# Reading a minibinder interface, mutation by mutation

A lone tyrosine sits among the hydrophobic and charged side chains of this mostly helical site on a DUF2059 domain-containing protein from Clostridium perfringens. Facing it is a three-helix, 87-residue minibinder.

Target sequence: MRNLNFGDAFQLARVIKKLNLKDELKEIYSGVTEESNEQEIGMDLIYTIFDKATEKQAEQEIYKFLSRPFQIDSKEVENMDLLDVIESFSKLANIEGWKSFLKQVVKLK

Starting binder: SEDDDDDEEVLALILLRWLASDDPAEEVPRFIFFFFFVVFEVFEFIDEVEEEGDEENEEERFEKAFAKVMSRRIDRLLRVLEEEEDQ

The two are predicted to dock like this:
């Protein structure tokens, strides 16, 4: 497994656009307020992507995306259940690296 | 507009809270939320690139554009917060 990078965000966006899921995911974000629970929203986004991809019989596009940072065959990703995917994704998150980058971008100390 | 409450300002506020936080208990959910925020910014960038027909070095160009957009949004939010303090 490797850490997430901007290329992974780019590829996920292309998958979402290819599957025409943009509006459905934006609907989730349109309800965000200062009082919103980020954990609940983040999970809702993940579940919505998998659910909608399955409805469109296109879940293979999600497996291909995940195979990039997981560094395994997309067929092996297909054998993972959703909770295992989420848990693995949390291990890939280079949270400190992403926070450091964003702090430099917004010039916070 | 009151009905259009700036979703971008709310998201920028959430980002600032995350960057200032050292609470490990919620770091992963907050990162997931923010990673999708990055993905949504890519949508805007892809639409612009496709209109211009210039698709070379898209990832590098996006990283620079994203940094510029985020810096602008945070600067705007900080100015709003500073005005509330003075006024």
């Amino acid at each position: 497994m490797r850490n997430l990078n901007f290329g992974d965000a780019f590829q996920l966006a292309r998958v979402i656009k290819k599957l025409n899921l943009k509006d459905e995911l934006k609907e989730i974000y349109s309800g965000v307020t200062e009082e919103s629970n980020e954990q609940e929203i983040g999970m809702d986004l993940i579940y919505t992507i998998f659910d909608k991809a399955t409805e469109k019989q296109a879940e293979q596009e999600i497996y291909k995306f995940l195979s990039r940072p997981f560094q395994i065959d997309s067929k092996e990703v297909e054998n993972m259940d959703l909770l295992d995917v989420i848990e693995s994704f949390s291990k890939l998150a280079n949270i400190e690296g992403w926070k450091s980058f964003l702090k430099q971008v917004v010039k916070l100390k | 507009s009151e009905d259009d409450d700036d979703d971008e300002e709310v998201l920028a506020l959430i980002l600032l809270r995350w960057l200032a936080s050292d609470d490990p208990a919620e770091e992963v959910p907050r990162f997931i939320f923010f990673f999708f925020f990055v993905v949504f910014e890519v949508f805007e960038f892809i639409d612009e690139v496709e209109e211009e027909g210039d698709e070379e070095n898209e990832e590098e160009r996006f990283e620079k554009a994203f940094a510029k957009v985020m810096s602008r949004r945070i600067d705007r939010l900080l100015r709003v917060l500073e005005e509330e303090e003075d006024q």

Every structure and outcome here is computed, and none has been measured. Each candidate carries mutations in the binder and is compared with the incumbent, the best design so far.

## 1. Leu11Ala, Ile14Pro, Glu63Ile

Binder Leu11 and Ile14, in helix 1, touch target Tyr29 and Glu38 respectively, while Glu63 in helix 3 meets target Phe6. Is the effect of these mutations on affinity positive, negative or null?

Prediction: Negative, with no reliable bound structure. Proline probably disrupts helix 1, though its effect is not isolated.

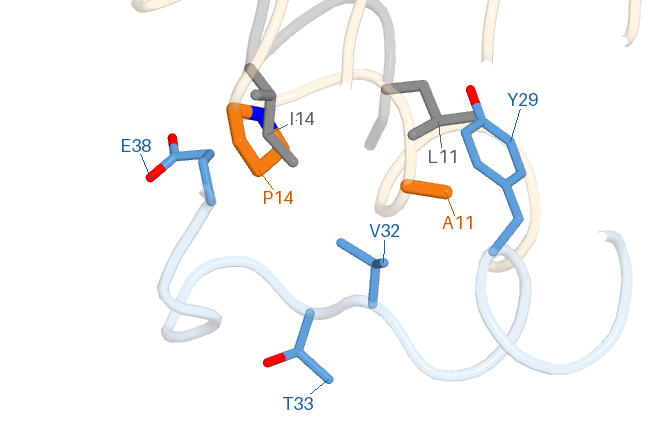
Ile14Pro and Leu11Ala near target Tyr29, Val32 and Glu38, with old side chains gray, new ones orange and target residues blue. Throughout, dashed lines are the polar contacts of just the one model drawn; only those that persist from model to model count as bonds in the text.

## 2. Glu26Gly

Binder Glu26 sits in a loop without lasting target contact. Does glycine bring about stronger binding?

Prediction: No, binding roughly matches the incumbent's. Glycine only grazes target Gln39, so little seems gained or lost.

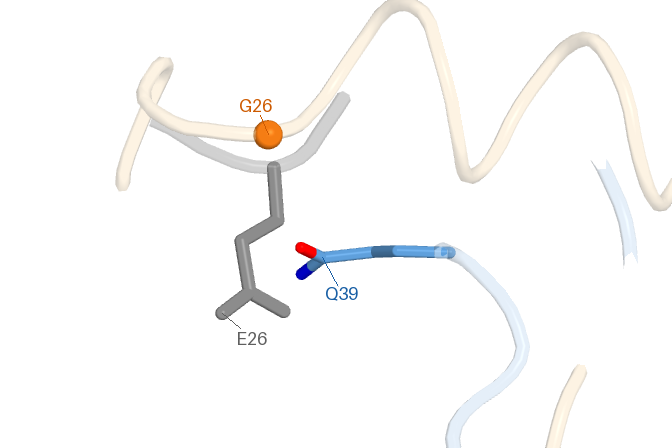
Glu26Gly beside target Gln39.

## 3. Phe40Tyr

In binder helix 2, Phe40 rests against target Leu25, Lys26 and Tyr29. Is it correct to say that the tyrosine variant outperforms the incumbent?

Prediction: Incorrect; performance is on par. The ring keeps Leu25 and Lys26 but leaves Tyr29, and the site apparently accommodates the hydroxyl.

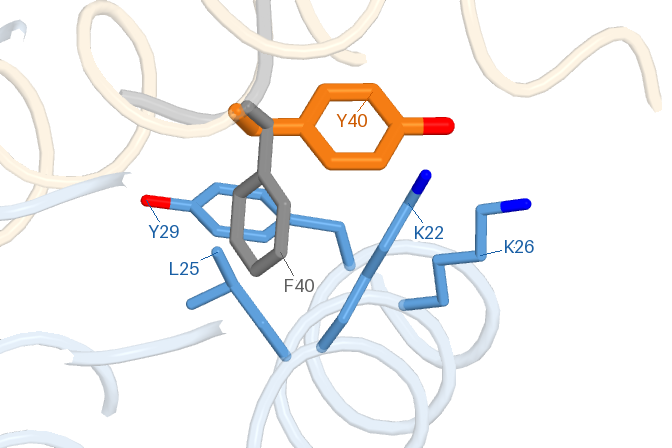
Phe40Tyr with target Leu25, Lys26 and Tyr29.

## 4. Arg30Tyr, Asp47Glu, Phe62Met

Binder Arg30 touches target Glu38, Asp47 pairs with target Lys17 and Lys22, and Phe62 contacts target Phe6 and Phe10. Is it true that these mutations would leave binding unaffected?

Prediction: Yes, essentially unaffected. Tyrosine retains Glu38, glutamate Lys22, and methionine Phe10, which may preserve enough of each role.

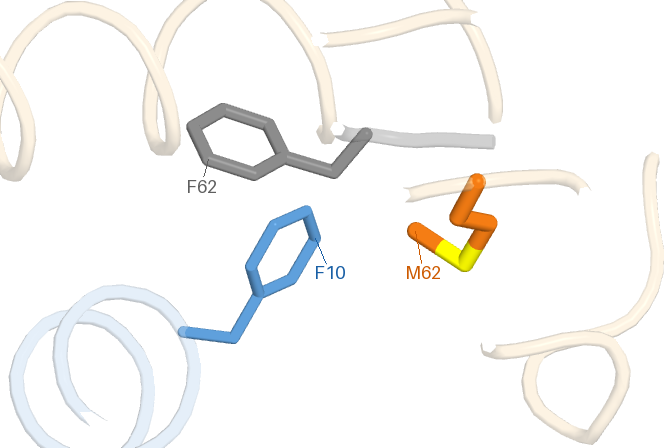
Phe62Met near target Phe10, with the old binder laid onto the new pose.

## 5. Phe35Ser, Val39Asp, Phe43Glu

Along binder helix 2, Phe35 touches target Leu4, Asp8, Ala9 and Leu12; Val39 meets Ala9, Leu12 and Ala13; Phe43 reaches Ala13, Ile16, Lys17 and Lys22. Could these mutations cost the binder some grip?

Prediction: Yes, the grip loosens greatly, and no dependable pose emerges. Burying carboxylates against largely nonpolar surface is a likely cost.

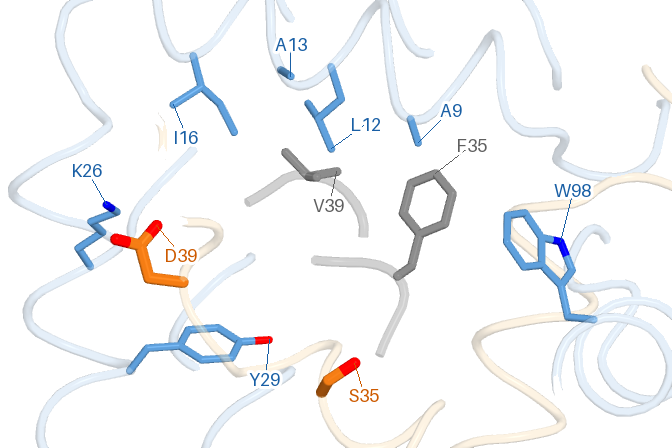
Phe35Ser and Val39Asp near target Ala9, Leu12 and Ala13, with the variant laid onto the earlier pose.

## 6. Phe35Ala

Now only binder Phe35 changes, giving up the ring that lies against target Leu4, Asp8, Ala9 and Leu12. Is the effect on affinity positive, negative or null?

Prediction: Positive, and this becomes the incumbent. Alanine makes no lasting contact, but binder Phe62 gains target Ala13. Perhaps the ring crowds the interface, and removing it lets the helices settle.

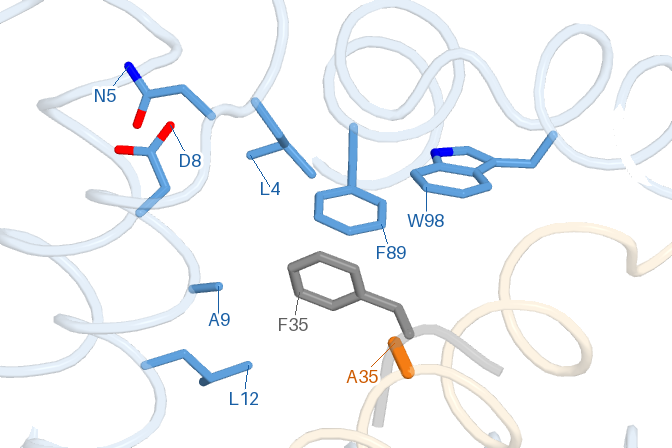
Phe35Ala with target Leu4, Asp8, Ala9 and Leu12.

## 7. Asp7Gln, Leu11Ile, Phe33Met

Binder Asp7 has no stable partner, and Leu11 now just brushes target Val32. Phe33 contacts target Tyr29, Val32, Glu38 and Ile41, with a backbone hydrogen bond to Tyr29. Do these mutations bring about stronger binding?

Prediction: Yes, and all three carry forward. Gln7 hydrogen-bonds to the backbone of target Tyr29 and Val32, Ile11 nestles against those residues, and Met33 retains Glu38 and Ile41. Better anchoring of helix 1 may explain the gain, but no single mutation can claim it.

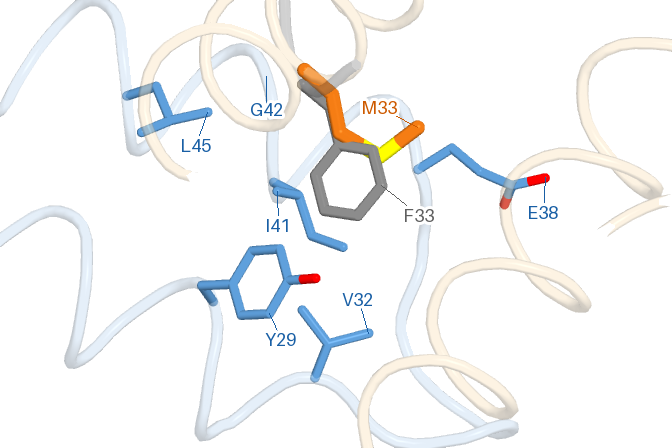
Phe33Met with target Tyr29, Val32, Glu38 and Ile41.

## 8. Ile14Leu, Arg17Lys, Leu78Met

Binder Ile14 touches target Val32, Ser36 and Glu38. Arg17 forms a salt bridge with Glu38 and hydrogen bonds to the target backbone at Glu34 and Ser36. Leu78 meets target Val106. Is it correct that this candidate outperforms the incumbent?

Prediction: Incorrect; they are about level. Leucine contacts Glu34 and Glu38, while methionine skims target Val105 and Lys109. Lysine loses the hydrogen bonds but keeps the salt bridge, suggesting that charge may suffice.

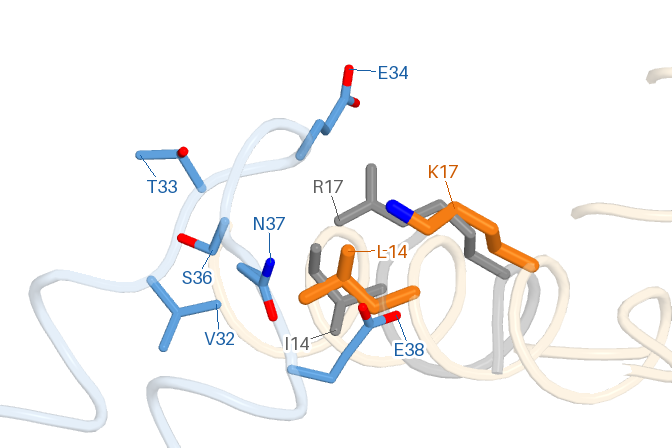
Ile14Leu and Arg17Lys near target Glu34, Ser36 and Glu38.

## 9. Leu19Ile, Phe31Tyr, Phe40Lys

Binder Leu19 touches target Lys99, Leu102, Lys103 and Leu108. Phe31 sits among target Phe89, Ala93, Ile95 and Trp98, and Phe40 against Leu25, Lys26 and Tyr29. Is it true that binding would be unaffected?

Prediction: No, it would drop sharply, leaving no trustworthy pose. A hydroxyl in a hydrophobic pocket, or lysine beside target Lys26, could be responsible.

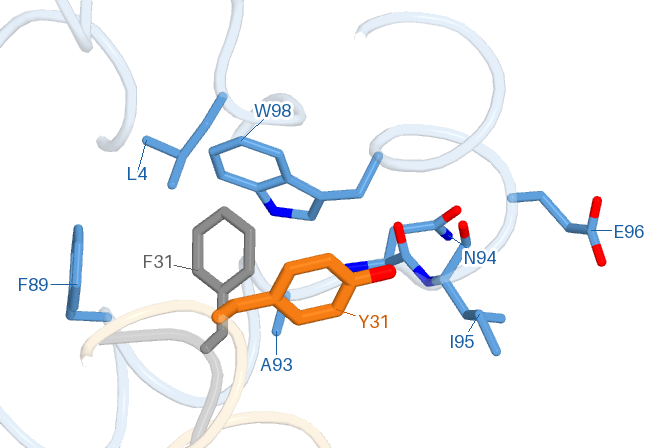
Phe31Tyr with target Phe89, Ala93, Ile95 and Trp98.

## 10. Glu9Arg, Glu26Gly, Leu78Ala

Binder Glu9 lacks a regular partner, Glu26 now hydrogen-bonds to target Gln39, and Leu78 touches target Val106. Could these mutations cost some grip?

Prediction: No, the grip tightens, giving a new incumbent. Arg9 stays unpartnered, Gly26 grazes Gln39, and Ala78 keeps Val106. Binder Trp18 and Ile74 gain target Leu102, possibly through closer seating, but the contacts do not reveal which mutation helps.

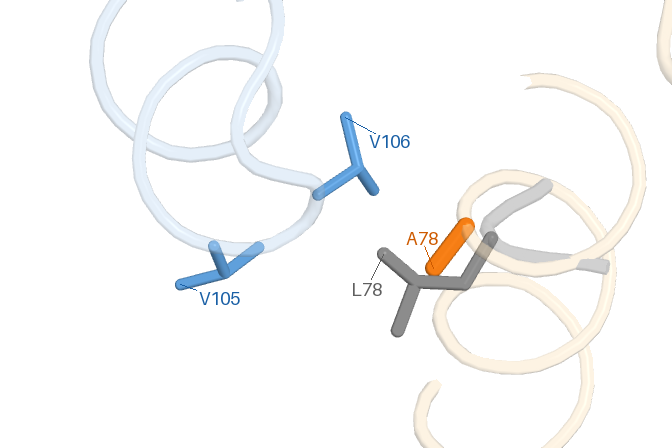
Leu78Ala beside target Val105 and Val106.

## 11. Ile11Glu, Ile14Met, Asp47Glu

Binder Ile11 contacts target Tyr29 and Val32, Ile14 touches Val32 and Ser36, and Asp47 pairs with target Lys22. Is the effect on affinity positive, negative or null?

Prediction: Strongly negative. Glu11 hydrogen-bonds to Tyr29 but loses Val32, Met14 adds target Glu38 and Ile41, and Glu47 keeps its salt bridge. Since Asp47Glu is tolerated in candidate 4, suspicion falls on helix 1, especially the charge at a hydrophobic contact.

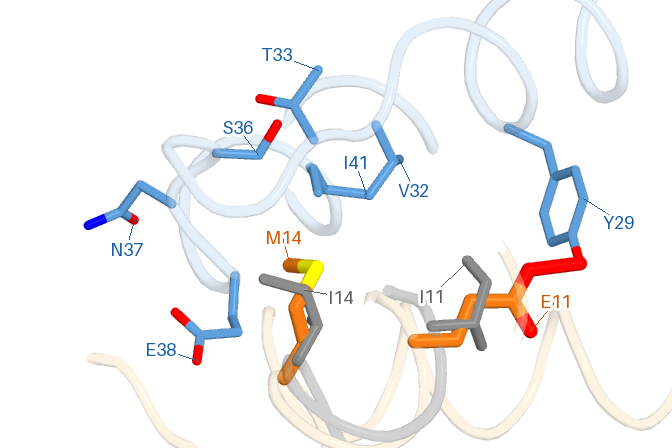
Ile14Met and Ile11Glu with target Tyr29, Val32 and Glu38.

## 12. Gln7Thr, Ile11Tyr, Phe62Met

Binder Gln7 bonds to the target backbone at Tyr29 and Val32, where Ile11 also rests. Phe62 now spans target Phe6, Ala9, Phe10 and Ala13. Do these mutations bring about stronger binding?

Prediction: No, binding weakens greatly. Thr7 and Tyr11 touch only Tyr29, and Met62 only Phe10. The lost hydrogen bonds and packing probably matter; Phe62Met, tolerated in candidate 4, has more to lose here.

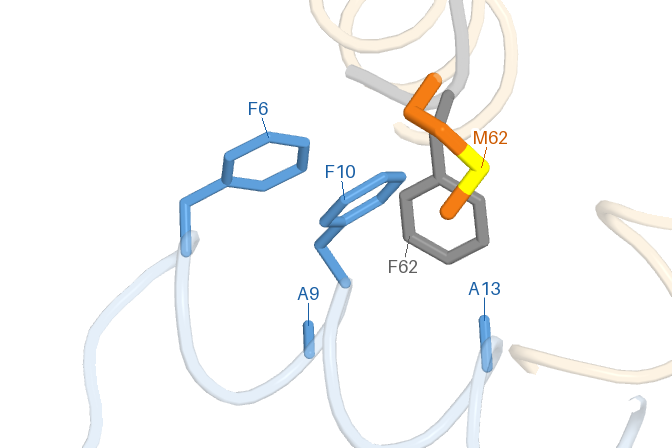
Phe62Met with target Phe6, Ala9, Phe10 and Ala13.

## 13. Gly26Trp, Phe31Ala, Glu63Ile

Binder Gly26 brushes target Gln39, Phe31 fills the target pocket of Phe89, Ala93, Ile95 and Trp98, and Glu63 touches target Phe6. Is it correct that this candidate outperforms the incumbent?

Prediction: Incorrect; it falls far behind. Trp26 contacts target Gln39 and Met43, but Ala31 keeps only Ile95 and Ile63 loses Phe6. The emptied pocket is the likeliest cause.

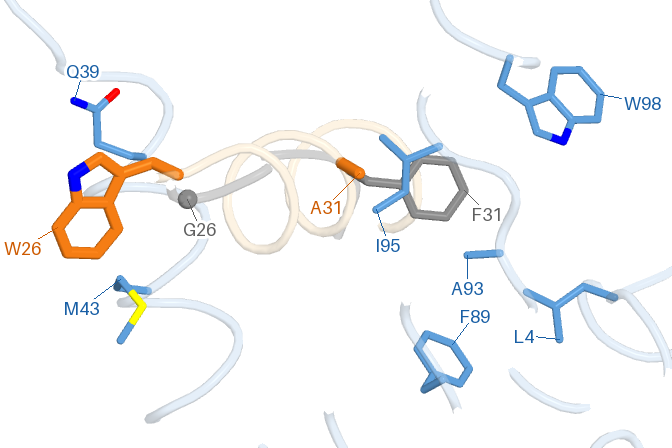
Phe31Ala and Gly26Trp with target Gln39, Met43, Phe89 and Trp98.

## 14. Val10Ile, Val39Ala, Leu77Ile

Binder Val10 touches target Val32, Thr33 and Glu34, while Val39 meets target Ala13 and Leu77 meets Val106. Is it true that binding would be unaffected?

Prediction: No, it would drop. Each isoleucine keeps its predecessor's partners, but Ala39 leaves Ala13 and only skims target Ile16, perhaps opening a gap.

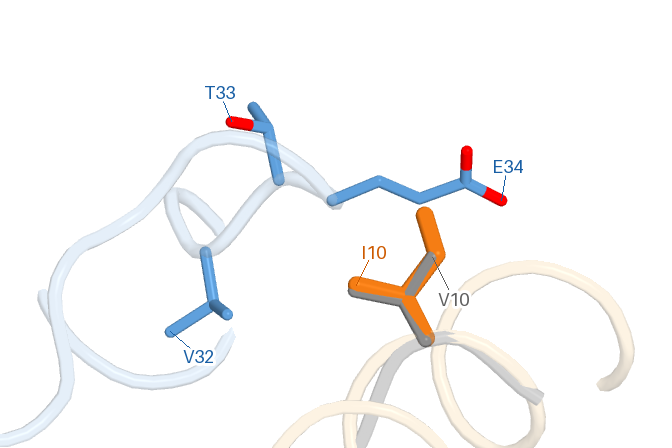
Val10Ile against target Val32, Thr33 and Glu34.

## 15. Leu19Val, Ala25Tyr, Arg30Tyr

Binder Leu19 contacts target Lys99 and Leu102, Ala25 grazes target Gln39, and Arg30 lies against Glu38 and Gln39. Could these mutations cost some grip?

Prediction: Yes, a great deal. The tyrosines keep the same partners, while Val19 trades Lys99 for target Lys103. Valine's shorter reach and poorer helix propensity may contribute.

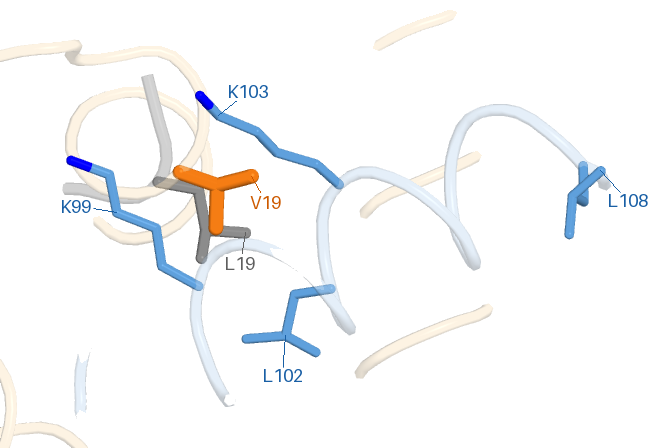
Leu19Val with target Lys99, Leu102 and Lys103.

## 16. Met33Leu, Glu59Val, Leu81Met

Binder Met33 touches target Glu38 and Ile41, Glu59 meets target Phe10, and Leu81 contacts Val106 and Leu108. Is the effect on affinity positive, negative or null?

Prediction: Strongly negative. Leu33 and Val59 retain their partners, and Met81 loses Leu108. Some helix 1 contacts also slip, but these modest changes do not readily explain so large a fall.

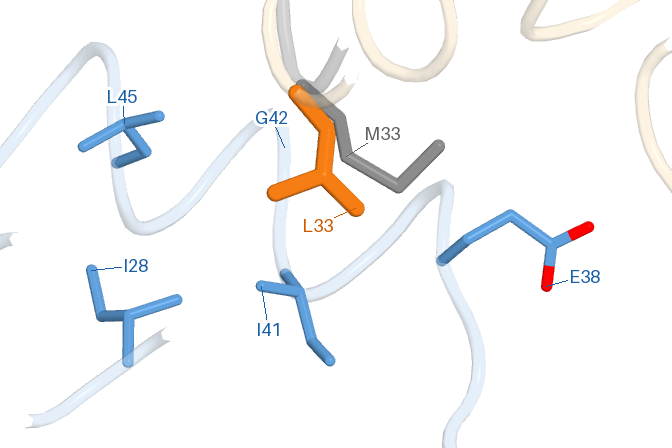
Met33Leu with target Glu38 and Ile41.

## 17. Glu59Lys, Phe62Ile, Leu77Met

Binder Glu59 touches target Phe10, Phe62 covers Phe6, Ala9, Phe10 and Ala13, and Leu77 meets target Val106. Do these mutations bring about stronger binding?

Prediction: No, binding weakens. Met77 keeps Val106, but Lys59 disengages and Ile62 holds only Phe10. Reduced coverage of this aromatic patch is a plausible reason.

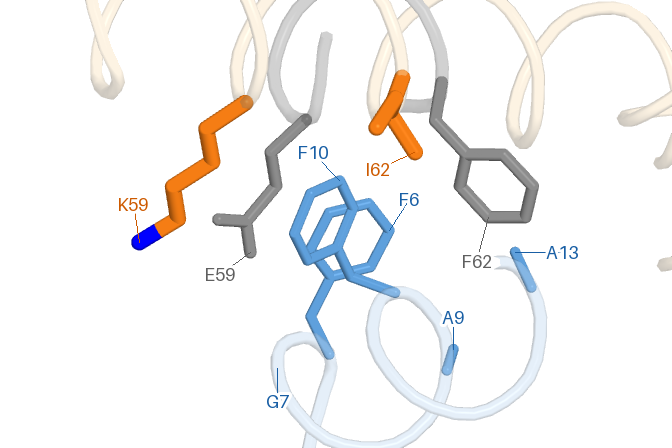
Phe62Ile and Glu59Lys near target Phe6, Phe10 and Ala13.

## 18. Arg17Gln, Phe34Met, Phe43Glu

Binder Arg17 pairs with target Glu38 and bonds to the nearby backbone. Phe34 touches target Trp98 and Leu102, and Phe43 contacts Ala13, Ile16, Lys17 and Lys22. Is it correct that this candidate outperforms the incumbent?

Prediction: Incorrect; it does far worse, with no credible bound structure. Losing a positive charge and aromatic packing together probably costs too much. Phe43Glu also appears in candidate 5, though never alone.

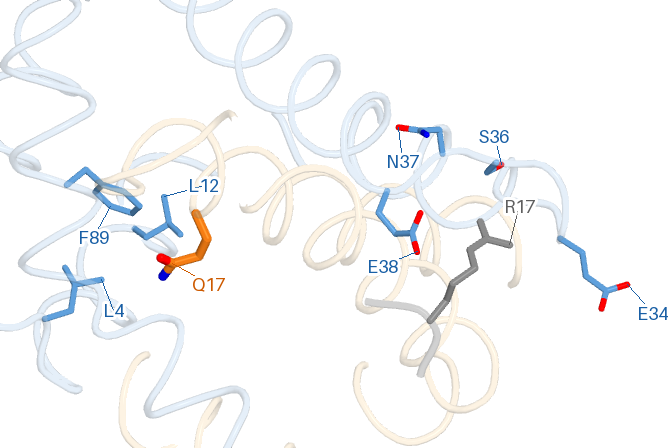
Arg17Gln near target Glu34, Ser36 and Glu38, with the variant laid onto the earlier pose.

## What this target wants

The best design is candidate 10, which carries Asp7Gln, Glu9Arg, Leu11Ile, Glu26Gly, Phe33Met, Phe35Ala and Leu78Ala. It is predicted to bind far better than the start, through a confidently modelled interface.

Final binder: SEDDDDQERVIALILLRWLASDDPAGEVPRFIMFAFFVVFEVFEFIDEVEEEGDEENEEERFEKAFAKVMSRRIDRLARVLEEEEDQ

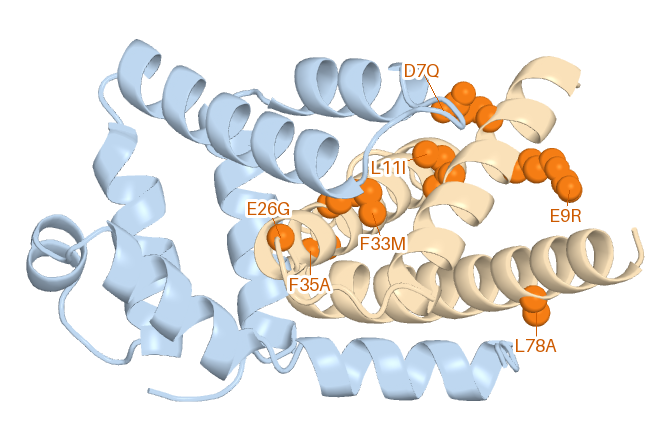
The final complex, target pale blue and binder pale orange, with side chains that differ from the start as orange spheres.

The predictions favor a hydrophobic face on binder helix 2: Phe31 in the pocket beside target Trp98, Met33 against target Ile41, Val39 and Phe43 at target Ala13, and phenylalanine or tyrosine at binder position 40. Position 35 does better with alanine than with phenylalanine, the clearest lesson because that mutation is made alone.

On helix 1, they favor Gln7 bonding to the target backbone, aliphatic Ile11 against target Tyr29 and Val32, a positive charge at position 17 facing target Glu38, and Leu19 against target Leu102. On helix 3, binder Phe62 covers target Phe6 and Phe10.

Although the evidence comes from grouped mutations, the predictions argue against proline in helix 1, charges at binder positions 11, 39, 40 and 43, and shrinking Phe31 or Val39.